A shallow, oily protein surface poses a chemical problem: a binder must cover its nonpolar side chains without stranding the polar groups among them. The target here was an anti-anti-sigma factor from Pseudonocardia sp. MH-G8, and its site mixed hydrophobic helix residues with exposed backbone and a few charges. The binder was a nanobody, numbered sequentially along its chain rather than by an antibody scheme. All structures were computed, so every effect on binding is a prediction, not a measurement.

Target sequence: MSSTHVGDAVVVSLTGVVDMLTAPRLLPAVDDCVTDGRCTLLAVDLRQVTFLASAGLVALMDVREFAEGRGLPFRVVTGDNRRVLRPFEITGIGRAVTVCGSMSEALSAPGRSGS

Starting binder: QVQLVESGGGLVQAGGSLKVSCAASGRTSDVFLVAWFRQAPGKEREFVSGIVNNGITFYADSVKGRFTISRDNTKNTVSLQMDSLKPEDTAVYYCAALEDENAIIGPEDEYKYWGQGTQVTVSS

Folding the sequences together gives this model.
């Protein structure tokens, strides 16, 4: 799990297995990055995730609620990663969050939502 | 060991409403998520909705906006309120419990505990 700033956007990147050991770190990492600076966009990058357990889906929904409470646009970058897209399709989470196919799409101007 | 018992199924006209309930007993403190699945004749069992022990909910696309999952902790009961019912919602509805936070939510084979099911029939 890593985080970076791209202009006024915060990007948190997850790699590998997102399970009960790793998922609880997501919201605190987002909170720390957003609280430390002026953030206009939060993106979570899932393109390198190899396994997304139920704990990981729950953590993404926690981040969504956090972002909504702050009025912060929140986007999830999946690319073509079926290990993420299939759980999203089955559980309906893909319509609860804004899903982007690329990081360039996720970082485009605020208010540009396809859903 | 967790035991699950569904109730509340029945026959309803299209556009109507029905509530199914799942009563849980046994070692329920180990349950991470309770889910509803359904199985129509000739089809595979599919995920409908789930509720996590912290209150987060999930809904399949086909039912979002029409179904509401809720939990009553005083009765150890999870309910599915089904509104604007359609004939395609006709199925046996199963309650299932997931203990393993490392499991995937959607696949039925990840769920260790199941009820026997309750029939919901939506007529036109």
């Amino acid at each position: 799990m890593s985080s970076t700033h791209v202009g006024d956007a915060v990007v948190v990147s997850l790699t590998g297995v997102v399970d009960m050991l790793t998922a609880p770190r997501l919201l605190p990492a987002v909170d720390d990055c957003v609280t430390d600076g002026r953030c206009t966009l939060l993106a979570v990058d899932l393109r390198q995730v190899t396994f997304l357990a139920s704990a990981g889906l729950v953590a993404l929904m926690d981040v969504r609620e956090f972002a909504e409470g702050r009025g912060l646009p929140f986007r999830v970058v999946t690319g073509d990663n079926r290990r993420v897209l299939r759980p999203f399709e089955i559980t309906g989470i893909g319509r609860a969050v804004t899903v982007c196919g690329s990081m360039s799409e996720a970082l485009s101007a605020p208010g540009r939502s396809g859903s | 060991q967790v035991q699950l018992v569904e109730s509340g199924g029945g026959l309803v006209q299209a556009g109507g409403s029905l509530k199914v309930s799942c009563a849980a007993s046994g070692r329920t403190s180990d349950v991470f998520l309770v889910a509803w699945f359904r199985q129509a004749p000739g089809k595979e069992r599919e995920f409908v909705s789930g509720i996590v022990n912290n209150g987060i909910t999930f809904y399949a696309d086909s039912v979002k906006g029409r179904f509401t999952i809720s939990r009553d902790n005083t009765k150890n009961t999870v309910s599915l309120q089904m509104d604007s019912l359609k004939p395609e919602d006709t199925a046996v509805y199963y309650c299932a419990a997931l203990e393993d936070e490392n499991a995937i939510i959607g696949p039925e084979d990840e769920y260790k505990y199941w009820g026997q099911g309750t029939q919901v029939t939506v007529s036109s």

At the outset, the binder's CDR1 and CDR2 loops lay against the target helix bearing Ser54, Leu57, Val58 and Met61, while CDR3 reached target Met20 and Phe51. Each step altered the baseline, meaning the best design up to that point.

The first step combined Tyr59Ile, Glu101Gln and Ile105Phe, and in predicted binding it improved on the baseline. Binder residue 59 kept its backbone hydrogen bond to target Thr91. In CDR3, Gln101 shed a charge while staying against target Met20, and Phe105 covered target Ser54, Leu57 and Thr91 as isoleucine had. These similar contacts did not explain the gain, and no single replacement could be credited. All three were carried forward.

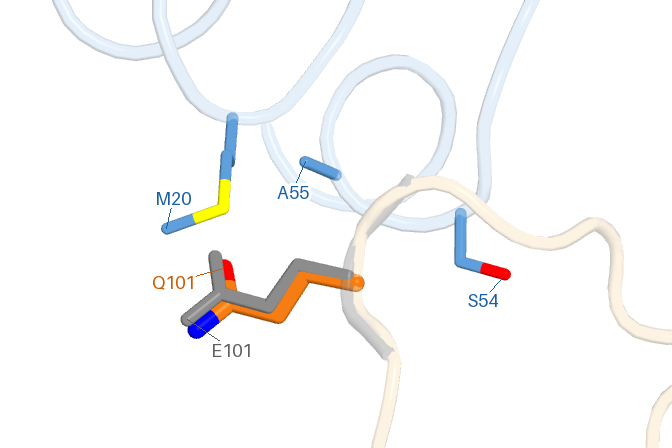
Glu101Gln beside target Met20, Ser54 and Ala55, with the old side chain gray, the new one orange and target residues blue. In every panel, a dashed line is a polar contact in that particular model; the text counts only contacts that most of the models share.

Gly106Ser, in CDR3, was predicted to be strongly unfavorable. Glycine had only grazed target Ile90, yet with serine the binder had no reliable pose. Glycine allows backbone angles that other residues resist, and the loop may have needed that freedom.

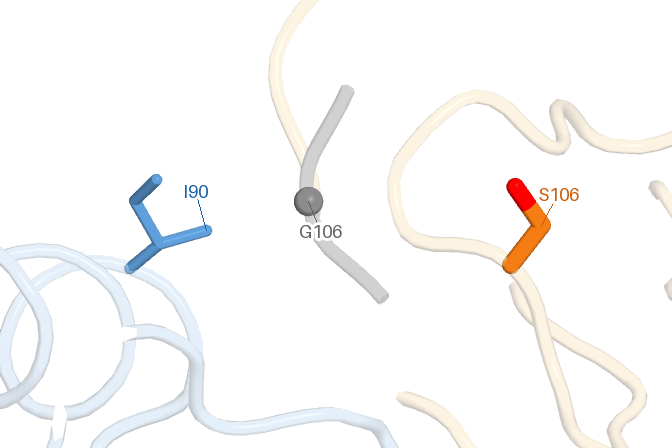
Gly106Ser overlaid on the baseline pose, near target Ile90.

Ile56Ala, Ile59Val and Ala103Pro together seemed to hurt modeled binding. In CDR2, Ala56 lost isoleucine's contact with target Met61, and Val59 lost the backbone bond to target Thr91. Pro103, which has no backbone NH to donate, gave up alanine's hydrogen bonding to target Ser54. The pose shifted, pulling binder Phe58 off target Leu57 and Val58, and the blame could not be apportioned.

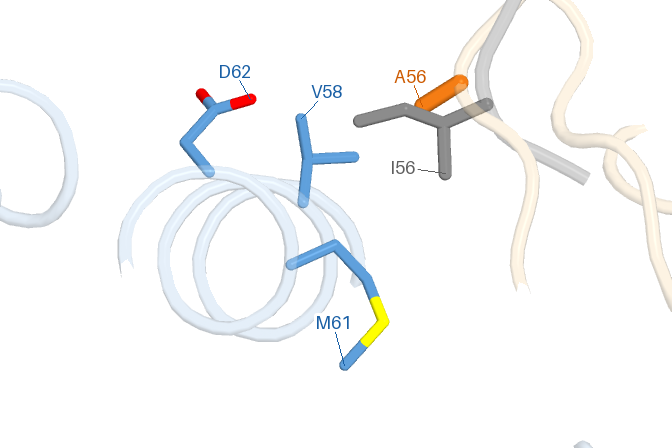
Ile56Ala with target Val58, Met61 and Asp62.

Following Phe32Pro, Asn54Asp and Ile104Lys, the binder was expected to bind far more weakly. No dependable pose emerged. Proline removed the CDR1 ring that had covered target Ser54 and Val58, aspartate brought negative charge near target Asp62, and lysine put a charge where isoleucine had met target Phe51. Any of these could have been responsible.

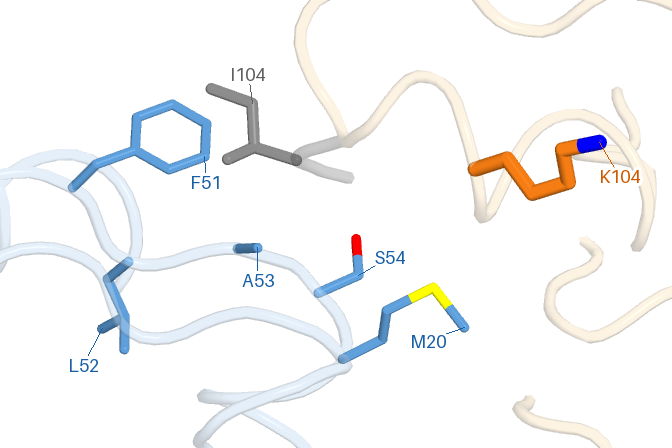
Ile104Lys overlaid on the baseline pose, with target Met20, Phe51, Leu52, Ala53 and Ser54.

Versus the baseline, the Asn102Asp variant was predicted to be much the weaker binder. This CDR3 asparagine had rested on target Met20 and hydrogen-bonded to its backbone, whereas aspartate yielded no convincing complex. Although similar in shape, aspartate lacks the amide's hydrogen-bond donor, and its charge may have been repelled by target Asp19.

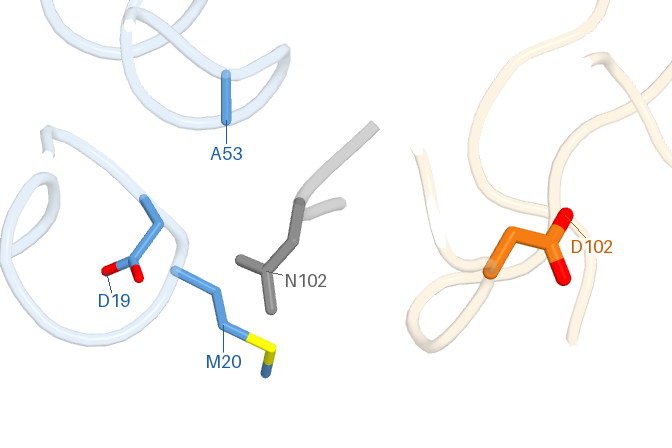
Asn102Asp overlaid on the baseline pose, near target Asp19, Met20 and Ala53.

In computed binding, Asn102Leu fell far behind the baseline. It too left the pose unresolved. Leucine might suit the side chain of target Met20, but cannot hydrogen-bond through its own. Taken with the aspartate result, this suggested that the position needed a neutral polar group.

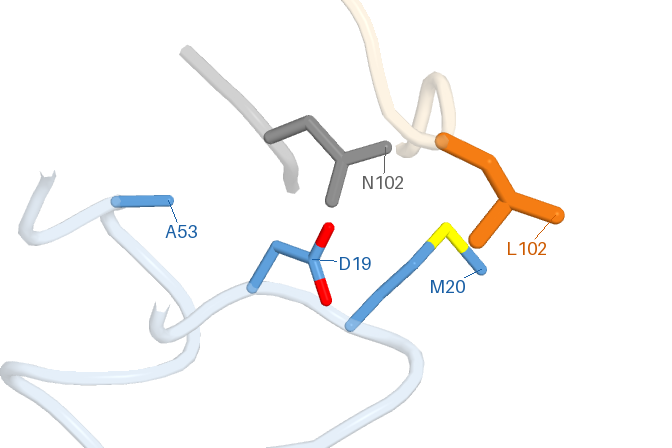
Asn102Leu overlaid on the baseline pose, near target Asp19, Met20 and Ala53.

Ile104Gln was predicted to be favorable. Like isoleucine, this CDR3 glutamine lay against target Phe51, but it also hydrogen-bonded to the backbone of target Leu52. Its methylene groups apparently preserved the packing while its amide satisfied an exposed peptide group. Gln104 joined the baseline.

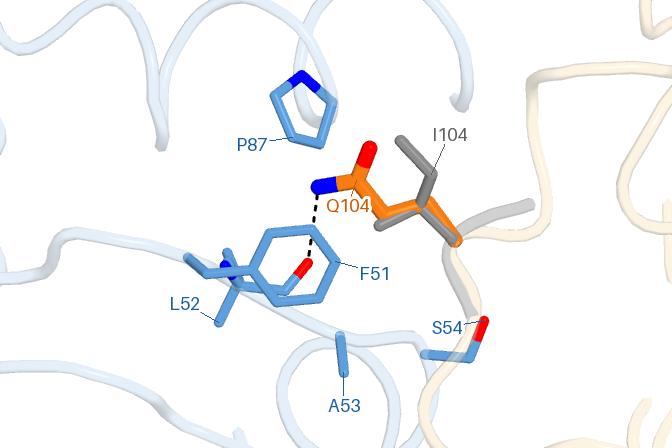
Ile104Gln among target Phe51, Leu52, Ala53, Ser54 and Pro87.

Phe58Val appeared to damage modeled binding severely. The CDR2 ring had spanned target Leu57, Val58 and Met61, and without it no trustworthy pose was found. Valine is also hydrophobic, but was probably too short to cover this patch.

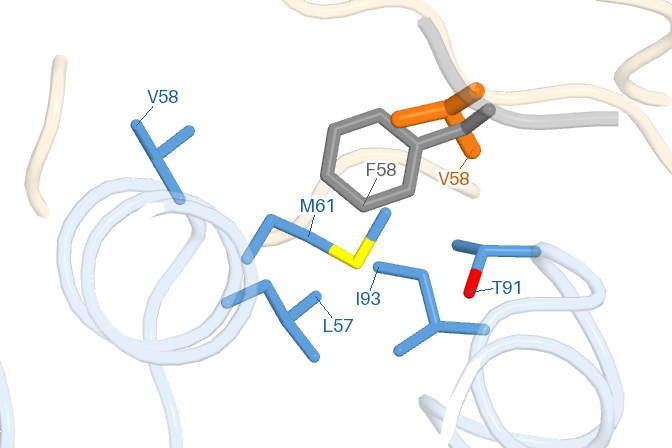
Phe58Val with target Leu57, Val58, Met61, Thr91 and Ile93.

With Phe32Ile, Asn54Arg and Ile59Tyr, the binder was predicted to hold the target more weakly. Arg54 formed a salt bridge with target Asp62, which asparagine had hardly reached, and Tyr59 kept the backbone bond to target Thr91. However, Ile32 only brushed target Ser54, and both it and binder Val52 lost hold of target Val58. The lost packing may have outweighed the salt bridge, although the step isolated neither effect.

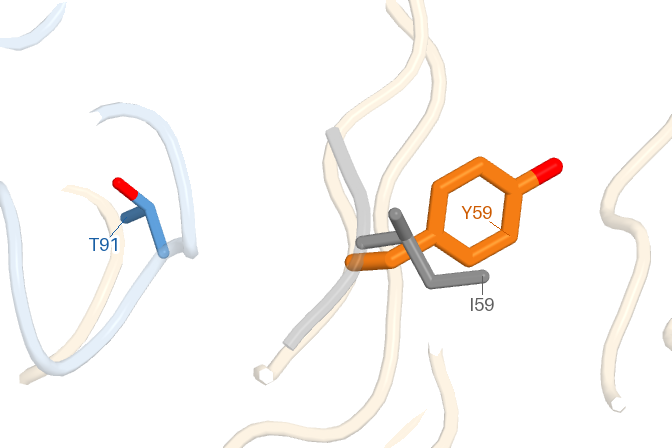
Ile59Tyr beside target Thr91.

Against the baseline, the Phe32Asn variant was probably the weaker binder in the models. Asparagine no longer reached target Val58 and scarcely met Ser54, and CDR3's hydrogen bonds to that serine were rearranged. This single replacement supported the inference that the ring's broad nonpolar face mattered.

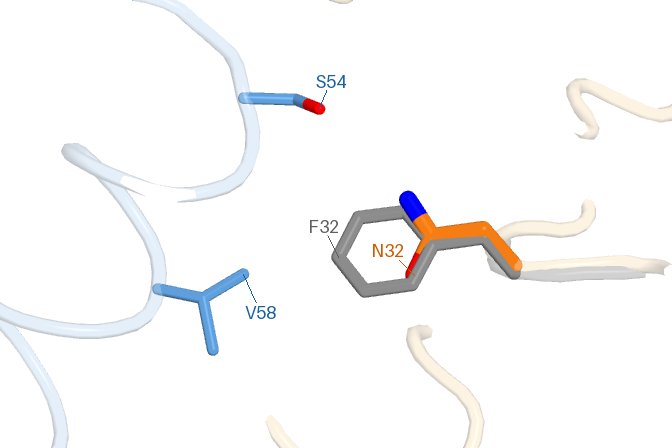
Phe32Asn beside target Ser54 and Val58.

For predicted binding, Gly106Leu was a large setback. Leucine made a real contact with target Ile90, which glycine had only skimmed, but binder Lys64 lost its packing and hydrogen bond with target Arg95. Since a small polar residue and a large nonpolar one had both fared badly, the likely requirement was glycine's flexibility or its lack of a side chain.

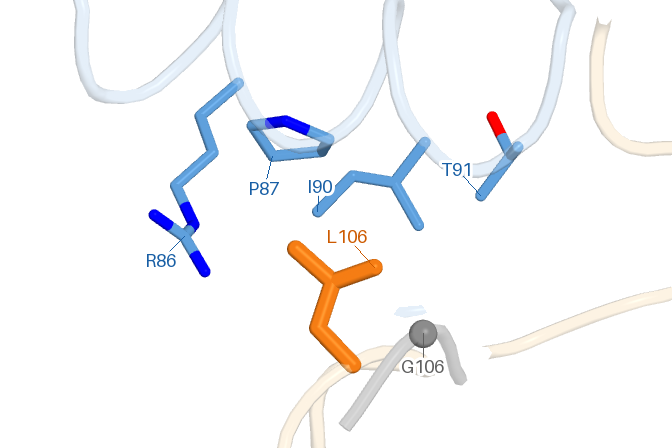
Gly106Leu with target Arg86, Pro87, Ile90 and Thr91.

Phe105Val came out favorable in the calculations. Valine still packed against target Ser54, Leu57 and Thr91. A backbone hydrogen bond to that serine was lost at binder position 105 and gained at Gln101, while binder Phe58 and Lys64 lost packing on target Met61 and Arg95, respectively. These mixed changes gave no clear explanation, though a compact side chain may have let CDR3 sit more comfortably. Val105 was retained.

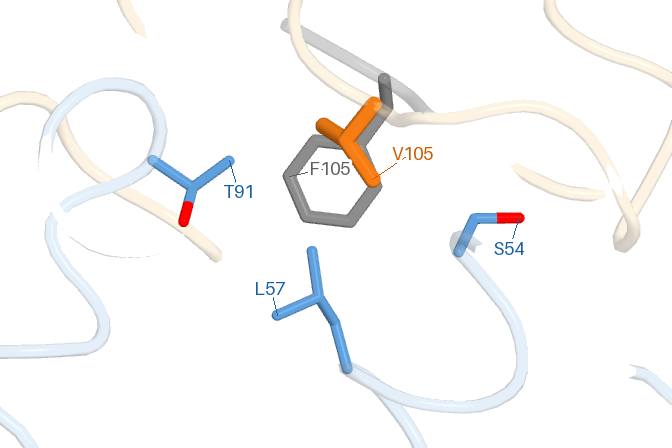
Phe105Val against target Ser54, Leu57 and Thr91.

Val52Ala, in CDR2, seemed to help predicted binding. Alanine still touched target Val58, while binder Phe32 gained contact with target Ala55 and binder Asn54 formed a hydrogen bond to target Asp62. Removing bulk plausibly let the neighboring residues settle closer. Ala52 entered the baseline.

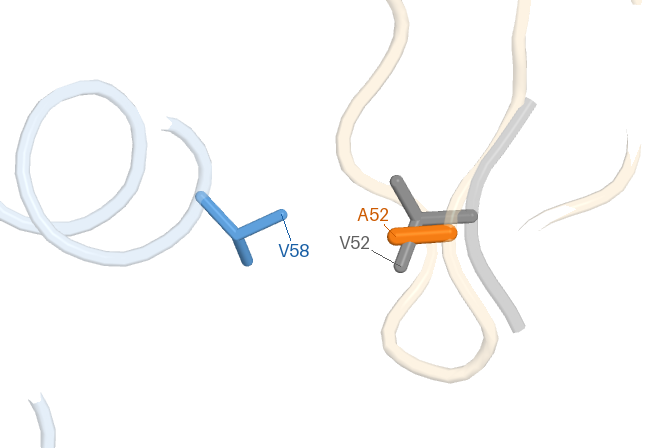
Val52Ala beside target Val58.

Following Thr57Val, the binder was expected to bind about as strongly as before. Both of these similarly shaped CDR2 residues lay at the fringe of target Met61, so exchanging a hydroxyl for a methyl apparently mattered little. Thr57 stayed.

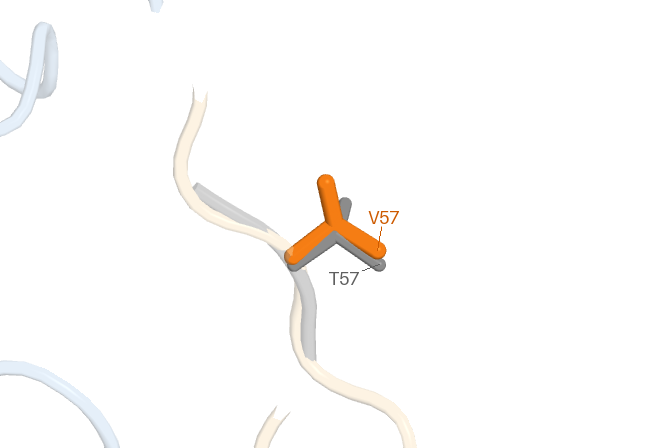
Thr57Val, with no target residue close enough to be drawn.

Compared with the baseline, the Ala52Pro variant was modeled as the weaker binder. Proline kept the contact with target Val58, but binder Ile56 lost its contact with target Asp62. The ring's added bulk or backbone constraint may have displaced CDR2, consistent with alanine having also outperformed valine.

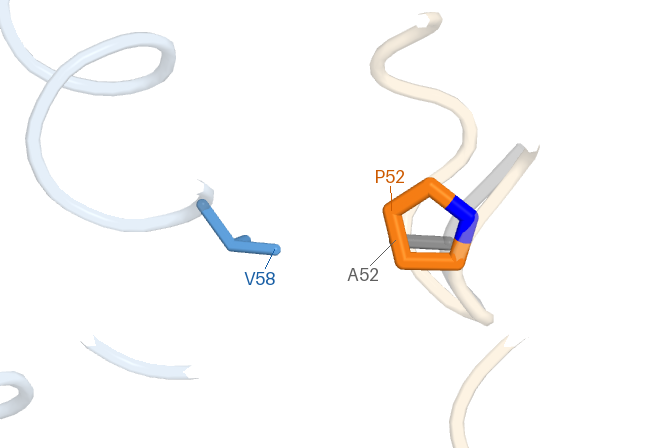
Ala52Pro beside target Val58.

In predicted binding, Asn53Ser was neither a clear gain nor a clear loss. Neither residue at this CDR2 position made lasting contact with the target, which probably explained the indifference. Asn53 stayed.

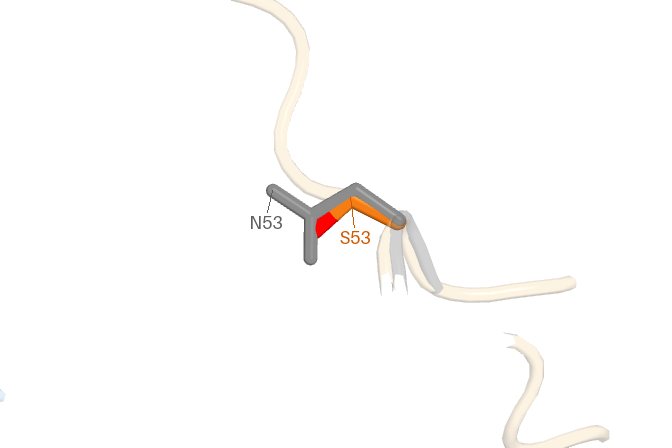
Asn53Ser, with no target residue near enough to be shown.

The best design was therefore the baseline established by Val52Ala. It differed from the start by Val52Ala, Tyr59Ile, Glu101Gln, Ile104Gln and Ile105Val, had a confidently modeled interface, and was predicted to bind far better.

Final binder: QVQLVESGGGLVQAGGSLKVSCAASGRTSDVFLVAWFRQAPGKEREFVSGIANNGITFIADSVKGRFTISRDNTKNTVSLQMDSLKPEDTAVYYCAALEDQNAQVGPEDEYKYWGQGTQVTVSS

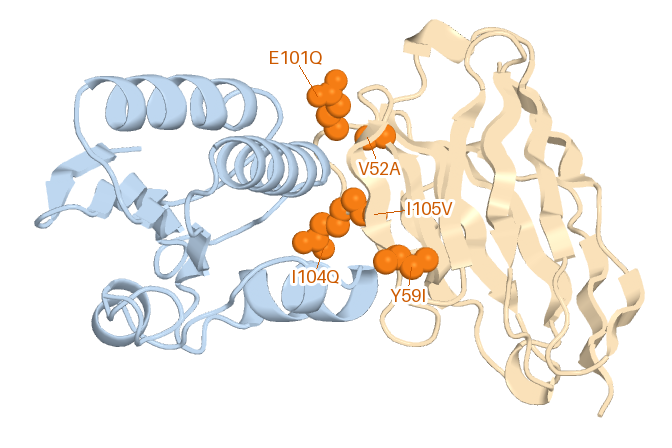
The final complex, with the target pale blue, the binder pale orange and the side chains that differ from the start as orange spheres.

For this target, the predictions favored broad rings at binder positions 32 and 58, covering the helix around target Val58, with a small alanine at 52 and a compact valine at 105. Binder Ile56 extended the nonpolar cover over target Met61, and framework Phe47 met target Ile90 and Thr91, though neither was tested alone. Where target backbone was exposed, the models preferred neutral amides: binder Asn102 for target Met20 and binder Gln104 for target Leu52. The best design also used backbone hydrogen bonds, from binder Gln101 and Ala103 to target Ser54 and Ala55, and from binder Ile59 to target Thr91.

The predictions argued against shrinking either ring, putting aspartate or leucine at binder position 102, placing proline at 52, or giving Gly106 a side chain. An added contact or salt bridge was no guarantee of better predicted binding when packing elsewhere was lost.